# Shaping a minibinder against Nectin-4

The target is the Ig-like V-type domain of Nectin-4, a cell adhesion protein, from Xenopus tropicalis.

Target sequence: GVVHTEKSMTAVLGTDVTMPCYYQAEAGEKVAQVVWLKKGANGQNMEIALLNTEYGANIFGAYEGRIKEKAPLDPADGGIVLRNAVQPDEGTYLCRVNTFPAGNFDAELELK

The binder has two helices joined by a loop. Starting sequence: MSEEEMLEEMVETAKYQIPFFRGEIAAFREAGETRSPVYLLNEKFLPMAQAELRRLQRELRRVQ

Here is the predicted structure of the unmutated complex.
Amino acid sequence: GVVHTEKSMTAVLGTDVTMPCYYQAEAGEKVAQVVWLKKGANGQNMEIALLNTEYGANIFGAYEGRIKEKAPLDPADGGIVLRNAVQPDEGTYLCRVNTFPAGNFDAELELK
Amino acid sequence: MSEEEMLEEMVETAKYQIPFFRGEIAAFREAGETRSPVYLLNEKFLPMAQAELRRLQRELRRVQ
């Protein structure tokens, strides 16, 4: 299927930023989890959150306490809220939807 | 929906989650990304899904 997000967003420092991620599933696809990543300067992606339809949300590293996910997790909607935006939050984020049968579907969001 | 039908759906969900986790774990290992927190969670989730399937199958036998 297809992942939809905002191509580009402008954040106001000190405010919460809603980063959308909507998935249009095709027949027979099951969404297993949504992974949020941030692109690094060296081309490596940093994993920031895993949202699993069965096992809940897990927020990683420096993002612990800074991410609010929707509850309950909706397989079609893996959006997150990044709390209290700061300058280092600028960059390119990736919403990756993991499906069964095997599939990875991505959309990029630029936060400025 | 009867209890039996609910349990059957839950069994079907567990049955697809297990091969999903196995596939993800294998892909991360092939890429050498075994320190990834996503990998570590999927490794944790696999035995949880296996145990849940066994529990659900016991419940299904009890109500049949």

The site lies mostly on the target's strands. It combines nonpolar and aromatic residues (Ala32, Val35, Leu50, Tyr55, Phe60, Phe100), polar ones (Gln33, Asn52, Asn58, Asn98, Thr99) and the charged Lys30 and Glu47, with Glu54 in a loop.

All structures and outcomes here come from computation, and no affinity has been measured. Each variant mutates the best binder so far, the incumbent, and is compared with it.

## 1. Val38→Asn

Problem: What does Val38→Asn do in helix 2?

Solution: Predicted binding is about the same, and the incumbent stays. Valine lies against target Val35, Glu47, Leu50 and Phe60. In a different pose, asparagine keeps only Leu50 but hydrogen-bonds to target Asn58 and the Gly56 backbone, which may offset the lost packing.

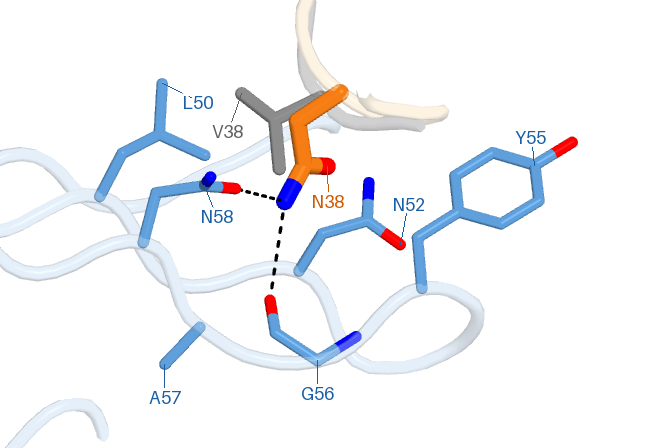
Val38→Asn near target Leu50, Gly56 and Asn58, with the old binder laid onto the new pose (old side chain gray, new orange, target residues blue). These views use one predicted model apiece and draw its polar contacts as dashes; the text counts only contacts that most of the models share.

## 2. Gln17→Lys/Phe45→Gln

Problem: How does Gln17→Lys/Phe45→Gln, one mutation in each helix, fare?

Solution: It is expected to reduce affinity and is dropped. Binder Gln17 originally touches target Glu54, and binder Phe45 meets target Tyr55. The variant has no reliable pose, so lost aromatic packing is only a possible cause.

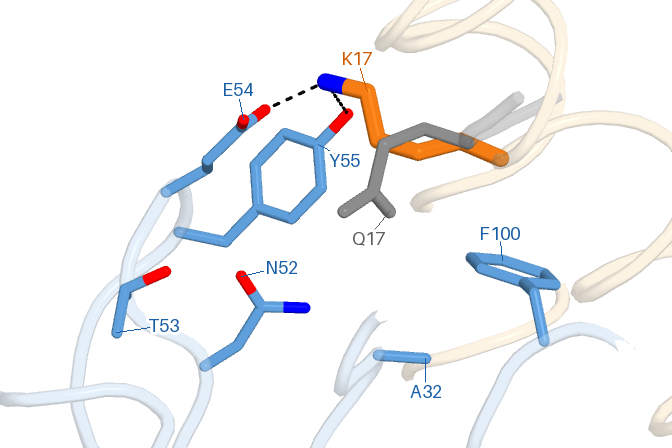
Gln17→Lys near target Ala32, Glu54 and Tyr55.

## 3. Phe20→Tyr/Asn42→Leu

Problem: What follows from Phe20→Tyr/Asn42→Leu, in helices 1 and 2?

Solution: The variant scores far below the incumbent. Phe20 normally nestles among target Ala32, Gln33, Asn98 and Phe100, while binder Asn42 hydrogen-bonds to Gln33. The added hydroxyl may fit poorly, and leucine cannot make that bond, but the variant cannot be placed with confidence and neither mutation is isolated.

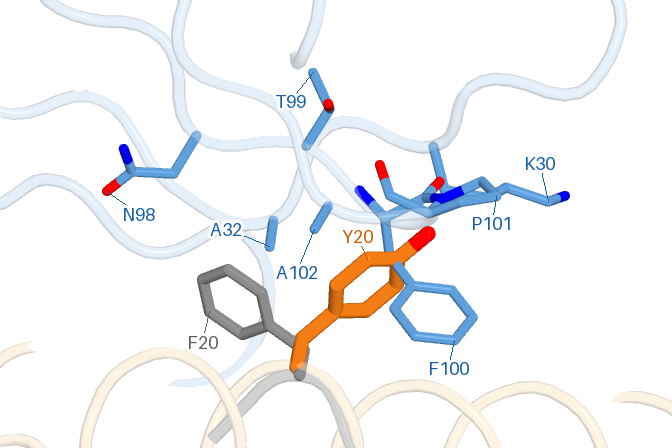
Phe20→Tyr laid onto the earlier pose, near target Ala32, Asn98 and Phe100.

## 4. Ser36→Arg

Problem: Does Ser36→Arg in the loop matter?

Solution: The modelled interaction is essentially unchanged, so serine stays. Its hydrogen bond to target Glu47 gives way to a salt bridge and packing, plus a hydrogen bond to the target's Asn45 backbone. Binder Pro37 loses contact with Glu47, perhaps cancelling the benefit.

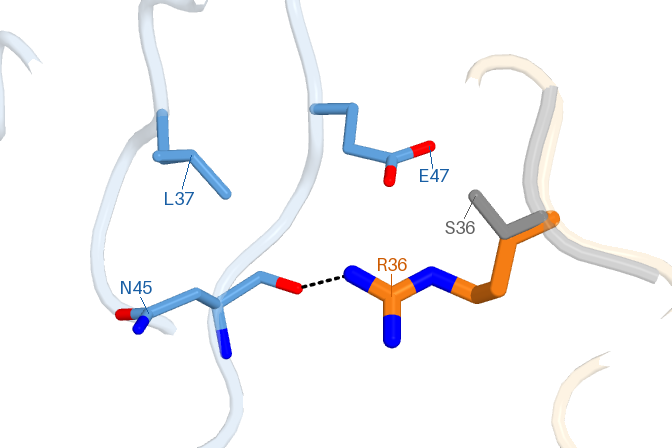
Ser36→Arg beside target Leu37, Asn45 and Glu47.

## 5. Gln17→Leu

Problem: What is the effect of Gln17→Leu in helix 1?

Solution: The modelled interface improves, making this the incumbent. Leucine keeps the contact with target Glu54 and adds target Ala32, although binder Leu41 leaves target Leu50. A nonpolar side chain probably suits alanine's methyl group better than an amide does.

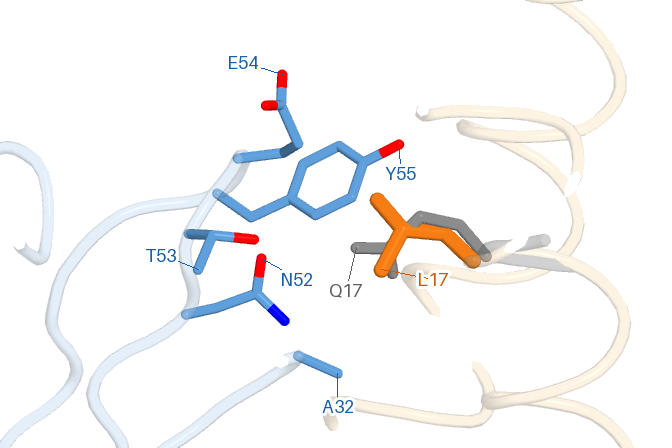
Gln17→Leu beside target Ala32 and Glu54.

## 6. Glu52→Lys

Problem: What happens when Glu52→Lys reverses a charge in helix 2?

Solution: The mutation is predicted to improve binding and is kept. Glutamate has no steady partner, whereas lysine forms a salt bridge with target Glu54, plausibly turning repulsion into attraction. Binder Leu41 also regains target Leu50.

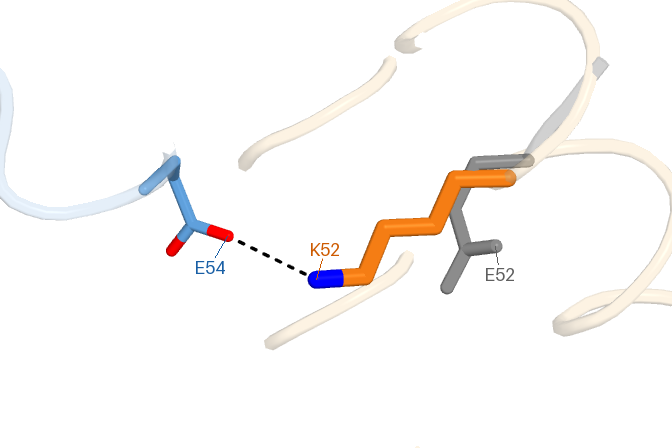
Glu52→Lys with target Glu54.

## 7. Tyr16→Gln

Problem: How does Tyr16→Gln in helix 1 compare?

Solution: The modelled interaction gets weaker, and the variant is set aside. Tyrosine rests against target Lys30 and Phe100 and hydrogen-bonds to the Val31 backbone. Glutamine retains only Phe100, which may explain the decline. That target ring also gains binder Leu17 as a neighbour and loses binder Pro19.

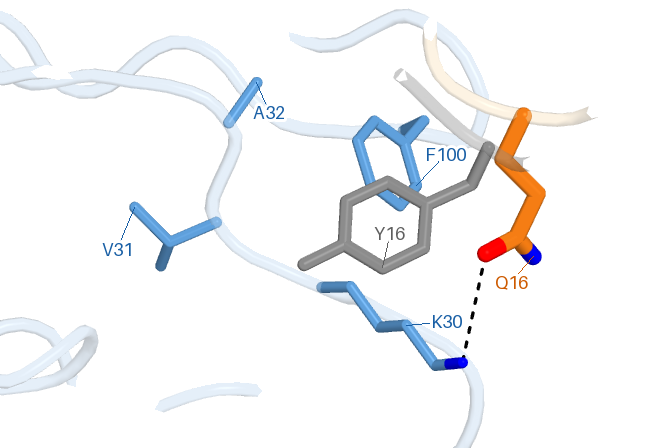
Tyr16→Gln near target Lys30, Val31 and Phe100.

## 8. Phe21→Pro/Phe45→Met

Problem: What comes of Phe21→Pro/Phe45→Met, which alters both helices?

Solution: The pair is expected to reduce affinity sharply and is discarded. Both phenylalanines contact target Tyr55 in the incumbent, and no dependable pose emerges without them. Removing two rings may undo that cluster, and proline may also distort helix 1.

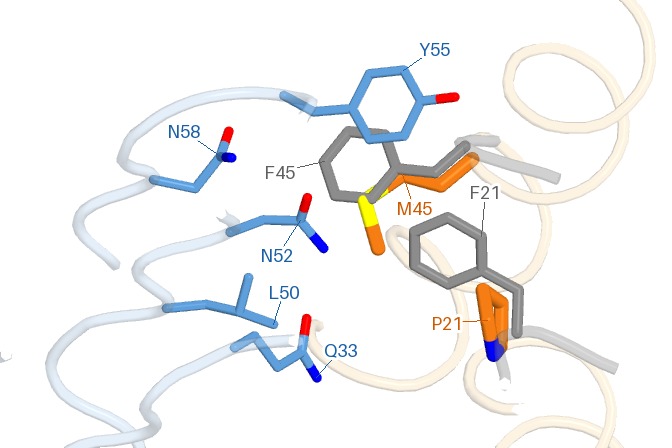
Phe21→Pro/Phe45→Met around target Asn52 and Tyr55.

## 9. Phe20→His/Glu24→Arg

Problem: Where does Phe20→His/Glu24→Arg, on successive turns of helix 1, rank?

Solution: It scores far below the incumbent. The pose shifts, and histidine keeps target Ala32 and Asn98 but loses Gln33 and Phe100. Binder position 24 only grazes the target in either form. Binder Pro37 and Val38 also lose target Glu47 and Leu50, respectively, suggesting a disturbance that spreads to helix 2.

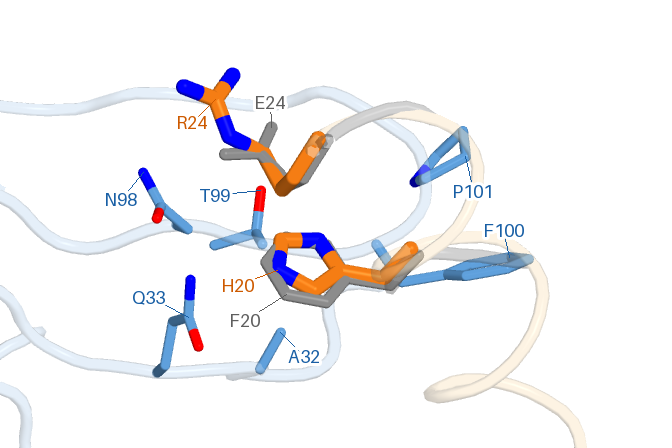
Phe20→His/Glu24→Arg near target Gln33, Asn98 and Phe100.

## 10. Pro19→Glu

Problem: What does Pro19→Glu do within helix 1?

Solution: It is predicted to impair binding, so proline stays. Either residue touches target Phe100, but binder Thr13 loses target Glu54. A carboxylate may suit the aromatic neighbour less well, or proline may help set the helix's shape.

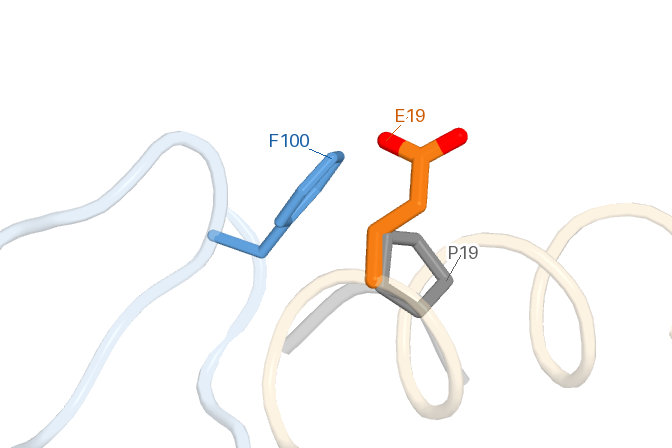
Pro19→Glu beside target Phe100.

## 11. Pro37→Val

Problem: How does Pro37→Val fare at the start of helix 2?

Solution: The modelled interface deteriorates, and the incumbent stands. Valine preserves the packing against target Glu47 and Phe60 and even adds a backbone hydrogen bond to Glu47. The contacts do not explain this result.

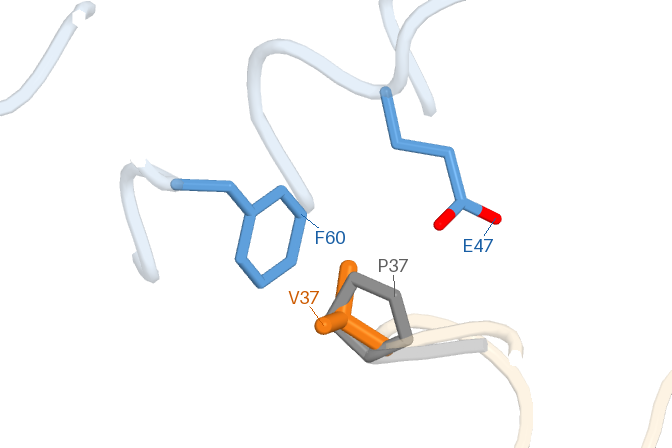
Pro37→Val beside target Glu47 and Phe60.

## 12. Tyr16→Gln/Ala49→Thr

Problem: What happens with Tyr16→Gln/Ala49→Thr, spanning both helices?

Solution: The modelled interaction gets stronger, and both mutations carry forward. Alanine scarcely reaches target Tyr55, whereas threonine hydrogen-bonds to it through side chain and backbone. Glutamine again gives up target Lys30 and Val31.

Among other shifts, binder Val38 gains a backbone hydrogen bond to target Glu47, binder Phe45 meets target Asn52, and binder Leu17 trades target Ala32 for Phe100. Since Tyr16→Gln alone scores below the same incumbent, threonine probably supplies the gain.

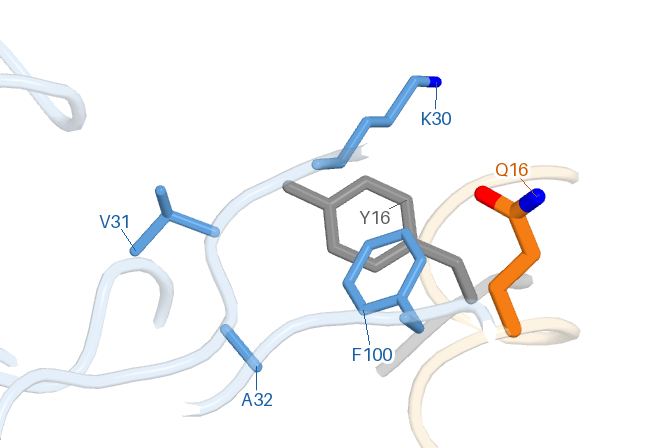
Tyr16→Gln near target Lys30, Val31, Ala32 and Phe100.

## 13. Phe21→Tyr

Problem: What does adding a hydroxyl through Phe21→Tyr do in helix 1?

Solution: It is expected to enhance affinity, and the variant becomes the incumbent. Packing against target Tyr55 gives way to hydrogen bonds with target Asn52 and Glu54, so the hydroxyl seems well placed for this polar patch. Binder Leu17 also regains target Ala32, and binder Thr49 bonds to Glu54.

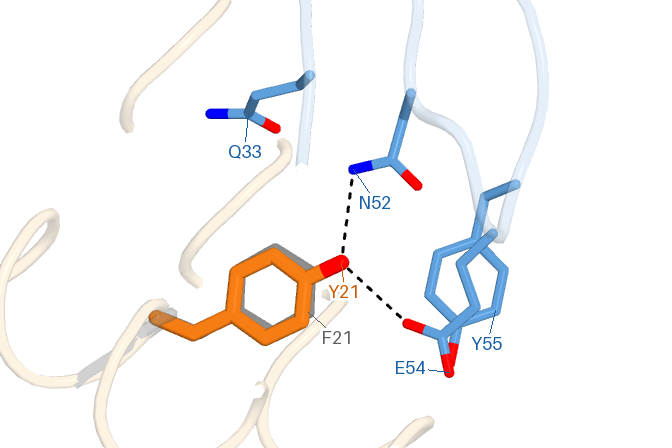
Phe21→Tyr among target Asn52, Glu54 and Tyr55.

## 14. Phe20→His/Lys52→His

Problem: How does Phe20→His/Lys52→His, placing a histidine in each helix, compare?

Solution: The pair is predicted to impair binding and is not kept. Position 20 loses target Gln33 and Thr99, while the salt bridge to target Glu54 fades to a marginal contact, as expected for a mostly uncharged histidine. Either loss could matter, despite new contacts with target Lys30 and Leu50 elsewhere.

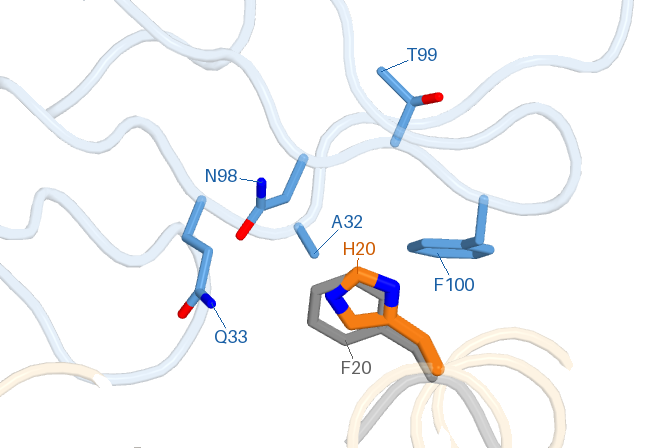
Phe20→His near target Ala32, Asn98 and Phe100.

## 15. Gln16→Met

Problem: Does Gln16→Met in helix 1 change the prediction?

Solution: It scores about level with the incumbent, so glutamine stays. Methionine keeps target Phe100 and also reaches Pro101, but the extra nonpolar contact apparently adds little.

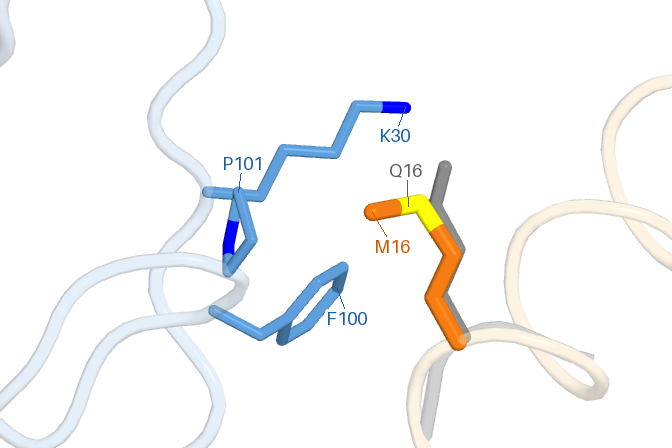
Gln16→Met near target Lys30, Phe100 and Pro101.

## 16. Phe20→Asn

Problem: What results from Phe20→Asn in helix 1?

Solution: Predicted affinity holds roughly steady, and phenylalanine is retained. Asparagine gives up target Ala32, Gln33 and Thr99 but keeps Phe100 and hydrogen-bonds to Asn98. New bonds from binder Glu24 to target Asn98 and binder Thr13 to target Lys30 may compensate, although binder Thr49 loses its bond to target Glu54.

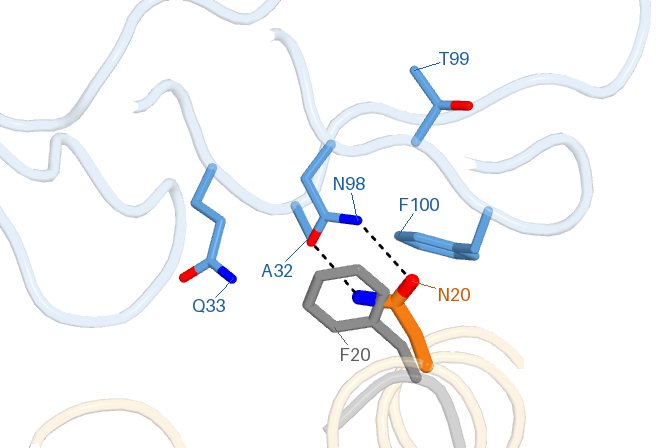
Phe20→Asn among target Gln33, Asn98 and Phe100.

## 17. Leu17→Ile/Met48→Thr

Problem: How does Leu17→Ile/Met48→Thr, with a beta-branched residue in each helix, fare?

Solution: The modelled interface is about as good, leaving the incumbent in place. Isoleucine still touches target Ala32, Glu54 and Phe100, and threonine still meets target Tyr55. This preserved packing may explain the tie, with little apparent benefit from added contacts to target Lys30 and Leu50.

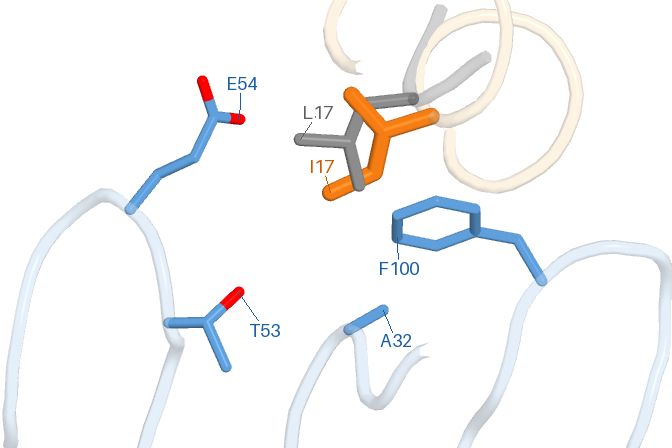
Leu17→Ile near target Ala32, Glu54 and Phe100.

## 18. Gln16→Ile/Thr49→Tyr

Problem: What follows from Gln16→Ile/Thr49→Tyr, in helices 1 and 2?

Solution: The modelled interaction gets much weaker, and the variant is rejected. Isoleucine keeps target Phe100, but tyrosine merely leans on target Glu54 and Tyr55, where threonine makes hydrogen bonds. Among other rearrangements, binder Leu17 and Phe20 lose target Ala32 and Gln33, respectively. The missing bonds are a plausible cause, though neither mutation is tested alone.

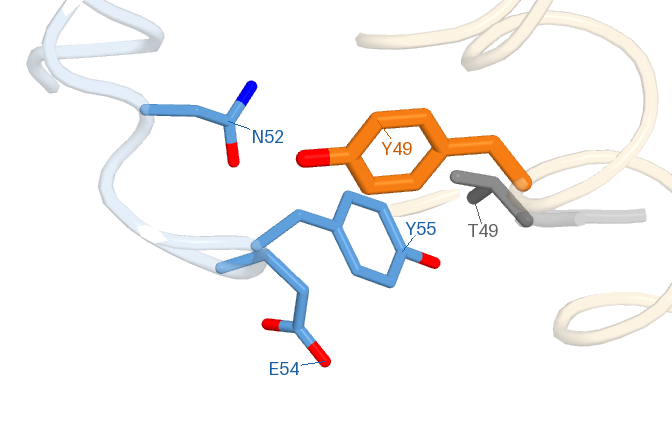
Thr49→Tyr beside target Asn52, Glu54 and Tyr55.

## What this target wants

The best design carries Tyr16→Gln/Gln17→Leu/Phe21→Tyr/Ala49→Thr/Glu52→Lys. It scores far above the start, and its interface is predicted with confidence.

Final sequence: MSEEEMLEEMVETAKQLIPFYRGEIAAFREAGETRSPVYLLNEKFLPMTQAKLRRLQRELRRVQ

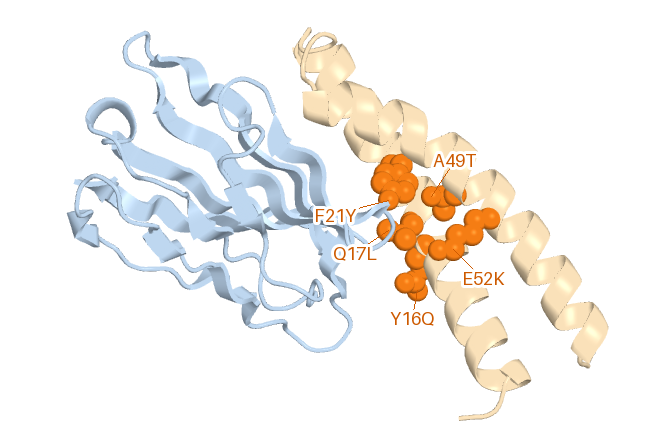
The final complex, with the target pale blue, the binder pale orange and side chains that differ from the start as orange spheres.

Around target Asn52, Glu54 and Tyr55, the predictions favor polar partners on the binder: a hydrogen-bonding ring at 21, a small hydroxyl-bearing residue at 49 and a positive charge at 52. Binder Phe45 and Met48 supply packing against Tyr55.

Near target Ala32 and Phe100, they favor a branched nonpolar residue at binder position 17. Binder Phe20 packs broadly here, though asparagine does about as well with hydrogen bonds. Position 16 accepts glutamine or methionine in the final design, but glutamine is not shown to beat tyrosine.

On the target's Glu47, Leu50 and Phe60 patch, binder Pro37, Val38 and Leu41 provide nonpolar cover. Binder Ser36 and Asn42 add hydrogen bonds to target Glu47 and Gln33.

The predictions disfavor Pro19→Glu and Pro37→Val. They also disfavor the pairs that remove Phe45, put histidine or tyrosine at 20, or put tyrosine at 49, although individual blame there is uncertain. Extra contacts alone do not reliably improve predicted binding.